The target is a jacalin-type lectin domain-containing protein from unclassified Acidobacteriota.

Target sequence, possibly a single domain: MQAQHHVPAATILSNWSDDPWTNGVQVDRMEDMEKLVVRTWNSIYEITIIEGRSGEILVRGGQFFPELTPARLTGATIGGCFCKMRGIYTGFRMEINANGQRTVTTPVRSIGILA

Starting antibody Fv, with heavy (HC) and light (LC) chains each numbered sequentially: VH: QVQLQESGPGLVKPSETLSLTCTVSGGSISSEDVSWGWIRQPPGKGLEWIGSIHSDEYTYYNPSLKSRVTISVDTSKNQFSLKMNSMTAADTAVYYCARREFILSSSPSGFSVPSIDYWGQGTLVTVSS VL: QSALTQPPSVSGAPGQRVAISCTGSSANIGPGNPVHWYQQLPRTAPKLLIYGASNRPSGVPDRFSGSQSGTSASLVITGLQPEDEADYFCQSIDFVAELQVFGTGTKVTVL

Co-folded model of the target and the binder:
């Protein structure tokens, strides 16, 4: 596996837990230019908040975003259900729209914030 | 008021492909806040979710059915459809099309689980030789 | 197949209270994963009855109420009426299986 991306140090906000349904963040309540490091089962994503209410972000990571990419975070989804608009929650998948295409990640394992 | 109507054959031979269409009226299939799904109910038994689709054609399928199911959407006709290959007697059921709407919570967490707010009347599909 | 367990049937006389349980696991019922309830009258499609564990849509009588604790949910009908004779299904999302699951269904009979 090609692991060439530097993963910044981050303060952990949420980890995979026995209660994944409530562990997460709402990007619509974050400030512009705040940064998240989101680990999924398969990948690590770096997310910069551009406009949290609209879900505008910059994202890099995983197979889907090899380069820093403007995108819209739709929210958290699982089971064919879009469960939380503008949310990133452990145990749920991230749903991201970029370049007119919807991307759904593997489940989120941990969420950290960069200072 | 949104209405959903299933159409398609009521009888399918074993090993053949089921093809159903759901026509949406009284609302737009292109709404961003909903998804469109198929659910089935064998006679006298419980409900089973088959899969769902968004108007941008992104699909999500029940893993146990995924290998033989295709759900598609035609926004110009305000319709979505189900194709299920390799039908067997175990697939005999009433098939419902459905809409799921996300109910936004005003709570600080904002967490909500979408519910199925509109169901079609259902169409019985019998698999028989 | 359903992953949520309900009693096959319950019965009561008009005016009585009946309760329907919906039993799951930590994978499908919990504080952030509320259960929905559907009523299915004979030979009709299901109809949303309770969403988010305890909320009634417009048009649903206040004799229907829902609650949830731990990995279980309950639907209570007070003041049971003949028109409440139907099948009732709970529904949630199974986090591990990553699919929507329904309960096994409960037939309510009004004596």
């Amino acid at each position: 596996m090609q692991a060439q991306h530097h993963v910044p140090a981050a303060t952990i906000l949420s980890n995979w837990s026995d209660d994944p349904w409530t562990n997460g963040v709402q990007v619509d309540r974050m400030e512009d230019m705040e940064k998240l490091v989101v680990r999924t089962w398969n990948s690590i994503y770096e997310i910069t908040i551009i406009e949290g209410r609209s879900g505008e972000i910059l994202v890099r990571g995983g197979q889907f975003f090899p380069e820093l990419t403007p995108a819209r975070l739709t929210g958290a989804t699982i089971g064919g259900c879009f469960c939380k608009m503008r949310g990133i929650y452990t145990g749920f998948r991230m749903e991201i729209n970029a370049n007119g295409q919807r991307t759904v990640t593997t489940p989120v394992r941990s969420i950290g914030i960069l200072a | 008021q949104v209405q959903l109507q299933e159409s398609g054959p009521g009888l399918v031979k074993p090993s053949e492909t089921l093809s159903l269409t759901c026509t949406v009226s009284g609302g737009s299939i292109s709404s961003e806040d909903v998804s469109w799904g198929w659910i089935r109910q064998p006679p006298g038994k419980g409900l089973e979710w088959i899969g769902s689709i968004h108007s941008d054609e992104y699909t999500y399928y029940n893993p146990s059915l995924k290998s033989r199911v295709t759900i598609s959407v035609d926004t110009s006709k305000n319709q979505f459809s189900l194709k299920m290959n390799s039908m067997t007697a175990a697939d005999t059921a009433v098939y419902y099309c459905a809409r799921r709407e996300f109910i936004l919570s005003s709570s600080p967490s904002g967490f909500s689980v979408p519910s199925i707010d509109y169901w079609g009347q259902g169409t019985l599909v019998t698999v028989s030789s | 197949q359903s992953a949520l367990t309900q009693p096959p049937s319950v019965s009561g006389a008009p005016g009585q209270r009946v309760a329907i349980s919906c039993t799951g696991s930590s994978a499908n019922i919990g504080p952030g994963n509320p259960v929905h309830w559907y009523q299915q009258l004979p030979r009709t499609a299901p109809k949303l009855l309770i969403y988010g564990a305890s909320n009634r849509p417009s048009g649903v009588p206040d004799r229907f109420s829902g609650s949830q604790s731990g990995t279980s949910a309950s639907l209570v009908i007070t003041g049971l009426q003949p028109e409440d004779e139907a099948d009732y299904f709970c529904q949630s999302i199974d986090f591990v299986a990553e699919l929507q699951v329904f309960g096994t269904g409960t037939k309510v009979t009004v004596l």

Every structure and binding outcome here is a prediction, with no experimental measurement behind it.

The first variant has threonine in place of HC Val113, and is predicted to bind more weakly than the starting design, our initial template. This CDR-H3 valine has no steady contact with the target, and the variant cannot be placed reliably, so contacts do not explain the loss.

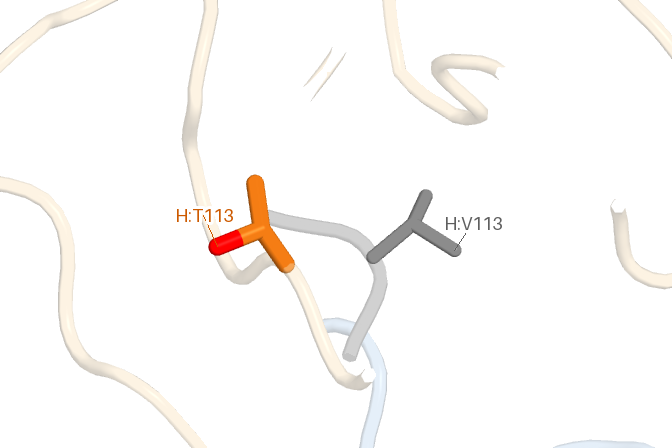
Threonine in place of HC Val113, with no target residue near enough to draw; close-ups show old side chains in gray, new ones in orange and target residues in blue. Each close-up shows one of several predicted models, with close polar atoms joined by dashes; the description keeps to bonds found in a majority of the models.

With glutamate in place of HC Asp56, the variant underperforms the template in the prediction. The aspartate, in CDR-H2, forms a salt bridge with the target's Arg102, while the variant's pose is uncertain. Glutamate keeps the charge but reaches one carbon further, which suggests that geometry matters here too.

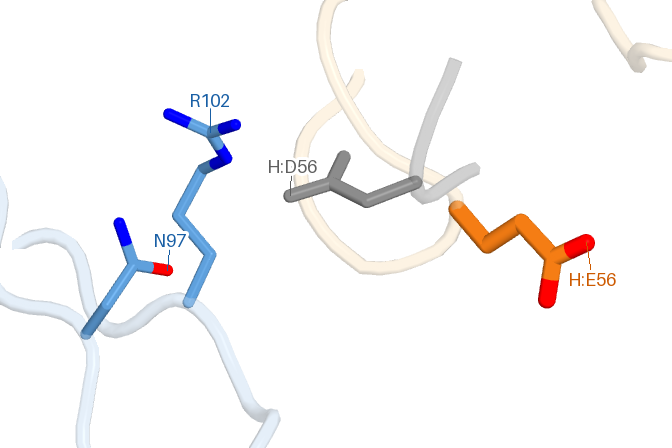
Glutamate in place of HC Asp56, overlaid on the template's pose with target Asn97 and Arg102.

For asparagine in place of HC His54 and tryptophan in place of HC Arg100, the computed verdict is worse. The histidine rests against target Arg102, and the CDR-H3 arginine hydrogen-bonds to the backbone of target Gly80 and touches Cys81. No dependable pose emerges. Losing the histidine ring or adding tryptophan's bulk could be responsible.

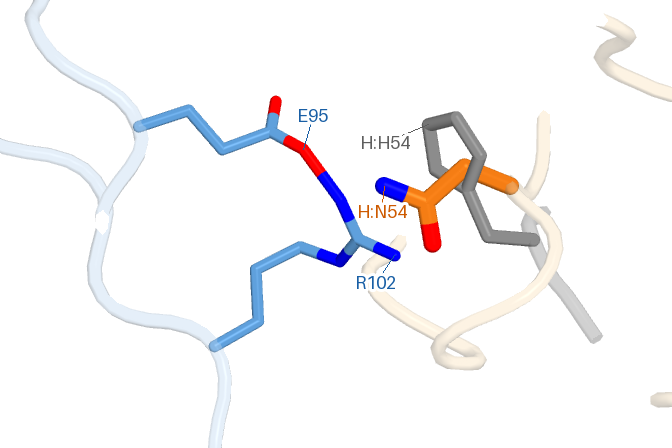
Asparagine in place of HC His54, overlaid on the template's pose with target Glu95 and Arg102.

Glutamine in place of HC Tyr60 produces weaker predicted binding. This CDR-H2 ring lies on target Gly79 and Gly80, where the absence of side chains leaves the backbone exposed. The variant has no clear pose, but flexible glutamine probably covers that surface less well than a flat ring.

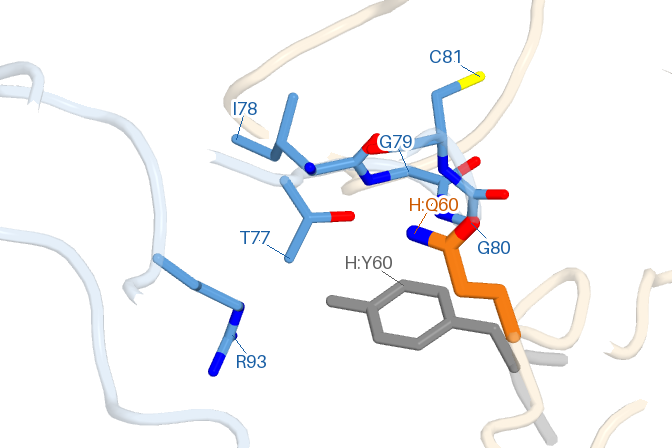
Glutamine in place of HC Tyr60, overlaid on the template's pose with target Thr77 through Cys81 and Arg93.

The next variant carries leucine in place of LC Ser26 and is expected to bind about as strongly as the template. Either side chain at this CDR-L1 position only grazes target Trp21, so the added hydrophobic surface seems to go unused. Elsewhere, HC Trp49 gains contact with target Cys81 and HC Phe102 loses it with target Phe82. The template is unchanged.

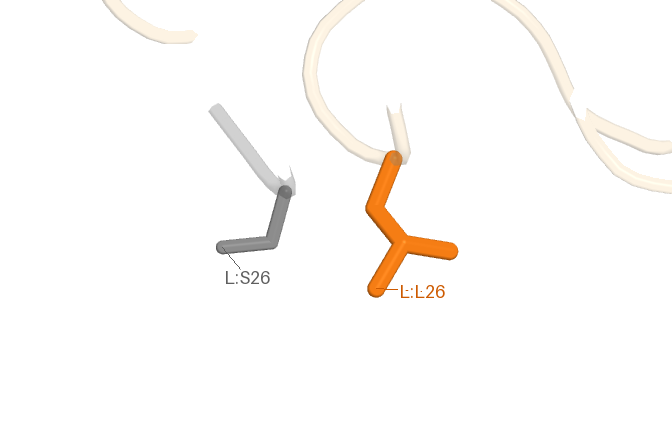
Leucine in place of LC Ser26, with no target residue near enough to draw.

With tyrosine in place of HC His54, aspartate in place of HC Gly110 and lysine in place of HC Ser112, the variant outperforms the template in the model. The pose shifts, with the tyrosine still against target Arg102. In CDR-H3, the glycine only brushed target Arg29 and Lys84, and the serine Cys83 and Lys84. Now HC Asp110 makes a backbone-to-backbone hydrogen bond with target Met85, and HC Lys112 packs against that methionine. Closer engagement of this target strand may explain the gain, though no single substitution can be credited. All three enter the template.

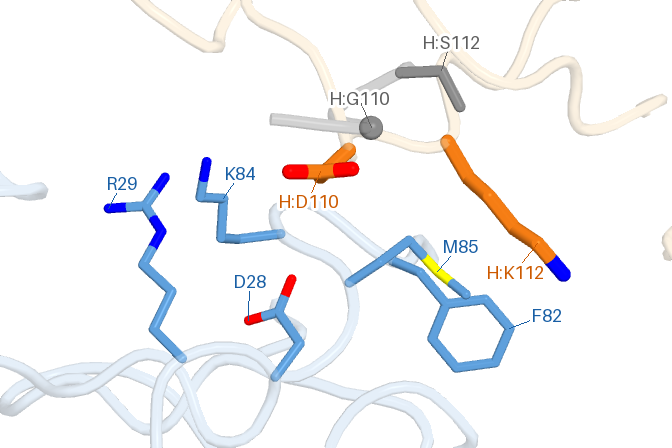
Lysine in place of HC Ser112 and aspartate in place of HC Gly110, with the old binder overlaid on the new pose near target Asp28, Arg29, Phe82, Lys84 and Met85.

For aspartate in place of HC Tyr58, leucine in place of HC Phe102 and tryptophan in place of HC Ser109, the predicted result is far worse. In the template, the CDR-H2 tyrosine covers target Arg102 and Val104, the phenylalanine touches target Cys81, and the serine's backbone hydrogen-bonds to target Lys84. The variant finds no convincing pose. Removing two aromatic rings is a plausible cause, but the bulky tryptophan may also contribute.

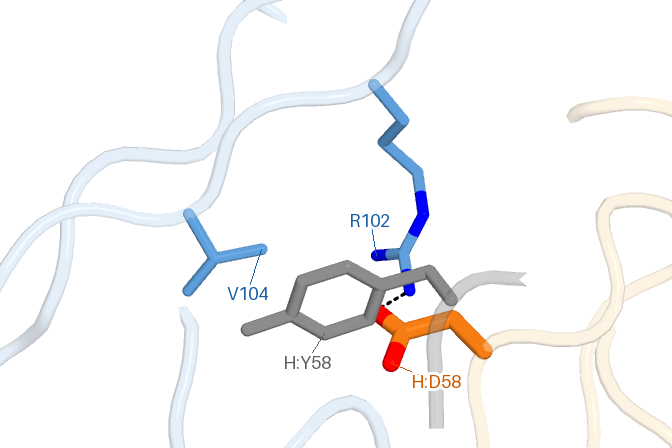
Aspartate in place of HC Tyr58, with target Arg102 and Val104.

Glycine in place of HC Tyr58, together with serine in place of HC Tyr60, produces much weaker modelled binding. The pose is again unresolved. Such small residues presumably cannot replace the rings that cover target Arg102 and Val104 on one hand, and Gly79 and Gly80 on the other.

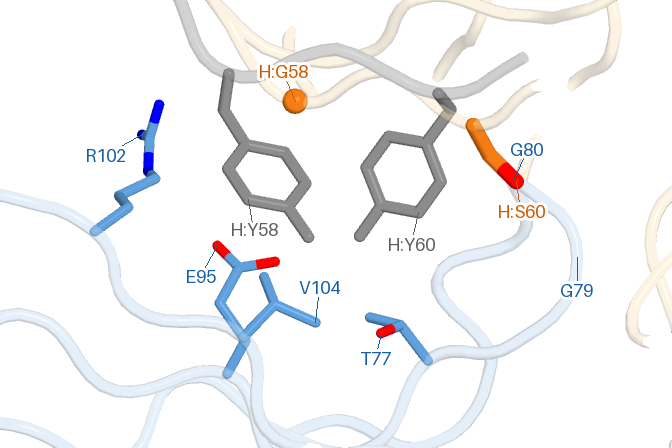
Serine in place of HC Tyr60 and glycine in place of HC Tyr58, with target Thr77, Gly79, Gly80, Glu95, Arg102 and Val104.

Another variant combines tryptophan in place of HC Asp56, glutamate in place of HC Tyr60 and arginine in place of HC Asp110. It is predicted to bind far more weakly, and cannot be positioned with confidence. It gives up both the charge that pairs with target Arg102 and the ring over the target's glycines. The backbone bond to target Met85 could in principle survive a new side chain, but the three effects cannot be separated.

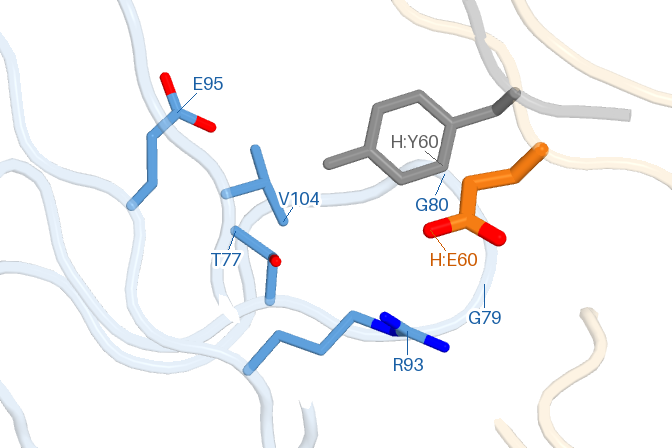
Glutamate in place of HC Tyr60, with target Thr77, Gly79, Gly80, Arg93, Glu95 and Val104.

With asparagine in place of HC Asp110 and valine in place of LC Leu99, the variant roughly matches the template in the prediction. Asparagine keeps the backbone bond to target Met85, suggesting that the negative charge is dispensable. Neither residue at LC 99, in CDR-L3, touches the target consistently. Neither substitution is kept.

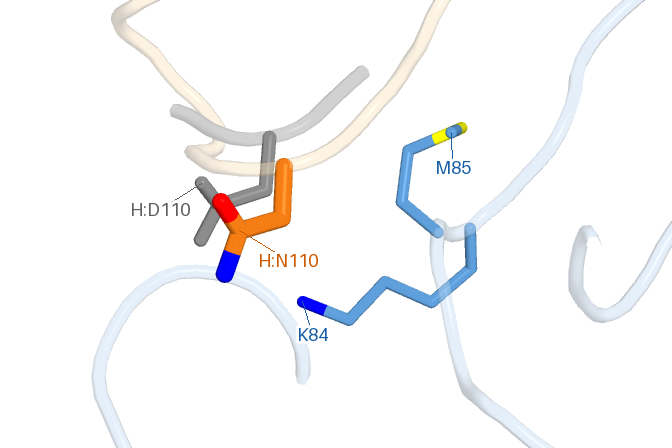
Asparagine in place of HC Asp110, with the old binder overlaid on the new pose near target Lys84 and Met85.

For serine in place of HC Asp56 alone, the computed call is far worse. Short, neutral serine cannot form the salt bridge with target Arg102, and no trustworthy pose results. Taken with the glutamate variant, this suggests that the position needs both aspartate's charge and its length.

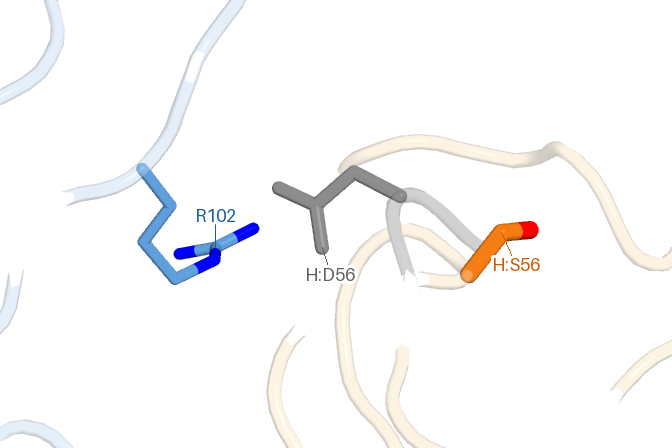
Serine in place of HC Asp56, overlaid on the template's pose with target Arg102.

Alanine in place of HC Pro114 produces much tighter predicted binding. Both residues pack against target Cys81, but alanine adds a backbone-to-backbone hydrogen bond with it. Proline has no amide hydrogen to donate, so removing its ring likely lets CDR-H3 pair more fully with the target strand. HC Phe102 also gains contact with target Gly80. This variant becomes the template.

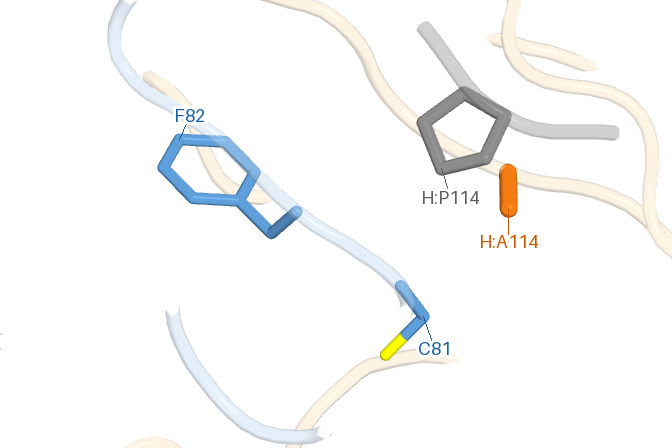
Alanine in place of HC Pro114, with target Cys81 and Phe82.

The next variant has arginine in place of HC Tyr54 and is expected to bind more weakly. Like the tyrosine in the current template, arginine hydrogen-bonds to the backbone of target Gly80 and lies against Arg102. It adds a salt bridge to target Glu95, but brings positive charge close to target Arg102, and HC Asp56 loses its packing against that residue. Repulsion appears to outweigh the new ion pair, and the tyrosine stays.

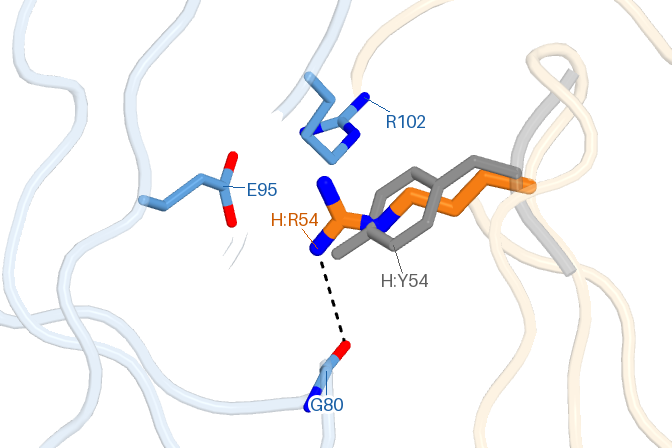
Arginine in place of HC Tyr54, with target Gly80, Glu95 and Arg102.

With leucine in place of HC Arg100 and valine in place of LC Ile93, the variant outperforms the template in the model. Leucine gives up the arginine's hydrogen bond to the backbone of target Gly80 and only skims Gly80 and Cys81. The CDR-L3 valine keeps the isoleucine's contact with target Cys81 but not Phe82. HC Tyr54 also loses its bond to target Gly80, while new hydrogen bonds join LC Ser26 to target Asp18 and LC Gln100 to the backbone of target Gly79. The smaller side chains may let the light chain settle better, though neither is tested alone. Both are kept.

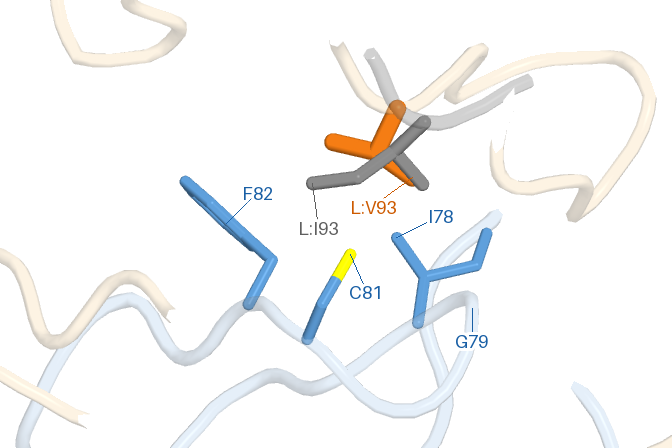
Valine in place of LC Ile93, with target Ile78, Gly79, Cys81 and Phe82.

That variant is the best overall, with a confidently modelled interface and far better predicted binding than the start. It carries HC Tyr54, Leu100, Asp110, Lys112 and Ala114, plus LC Val93.

Final sequence: VH: QVQLQESGPGLVKPSETLSLTCTVSGGSISSEDVSWGWIRQPPGKGLEWIGSIYSDEYTYYNPSLKSRVTISVDTSKNQFSLKMNSMTAADTAVYYCARLEFILSSSPSDFKVASIDYWGQGTLVTVSS VL: QSALTQPPSVSGAPGQRVAISCTGSSANIGPGNPVHWYQQLPRTAPKLLIYGASNRPSGVPDRFSGSQSGTSASLVITGLQPEDEADYFCQSVDFVAELQVFGTGTKVTVL

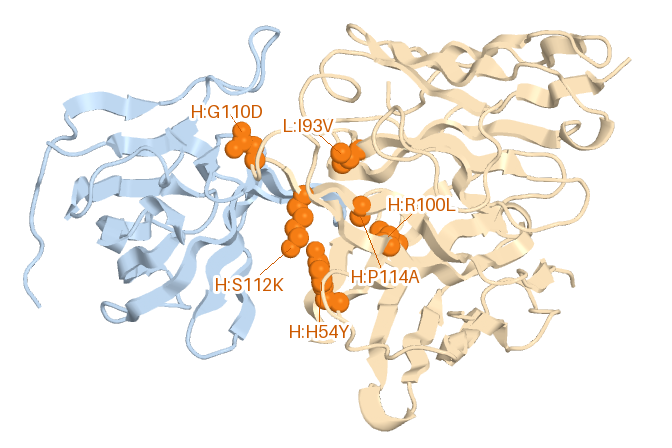
The final complex, with the target in pale blue, the binder in pale orange and side chains that differ from the start as orange spheres.

The predictions favor a binder that pairs its backbone with the target's Cys81 to Met85 strand. HC Ala114, Lys112 and Asp110 do this at Cys81, Cys83 and Met85 respectively, and alanine is strongly preferred to proline at HC 114. Around target Arg102, they favor aspartate at HC 56, flanked by neutral aromatic rings at HC 54 and 58, with HC Tyr60 covering target Gly79 and Gly80. Smaller aliphatic residues at HC 100 and LC 93 are favored as a pair.

The final model also rests HC Phe111 and LC Phe95 on a hydrophobic patch including target Trp21 and Phe82, and pairs LC Glu98 with target Arg93, although no variant tests these positions. The predictions argue against positive charge beside target Arg102, lengthening or neutralizing HC Asp56, trading the CDR-H2 tyrosines for small or polar residues, and threonine at HC 113.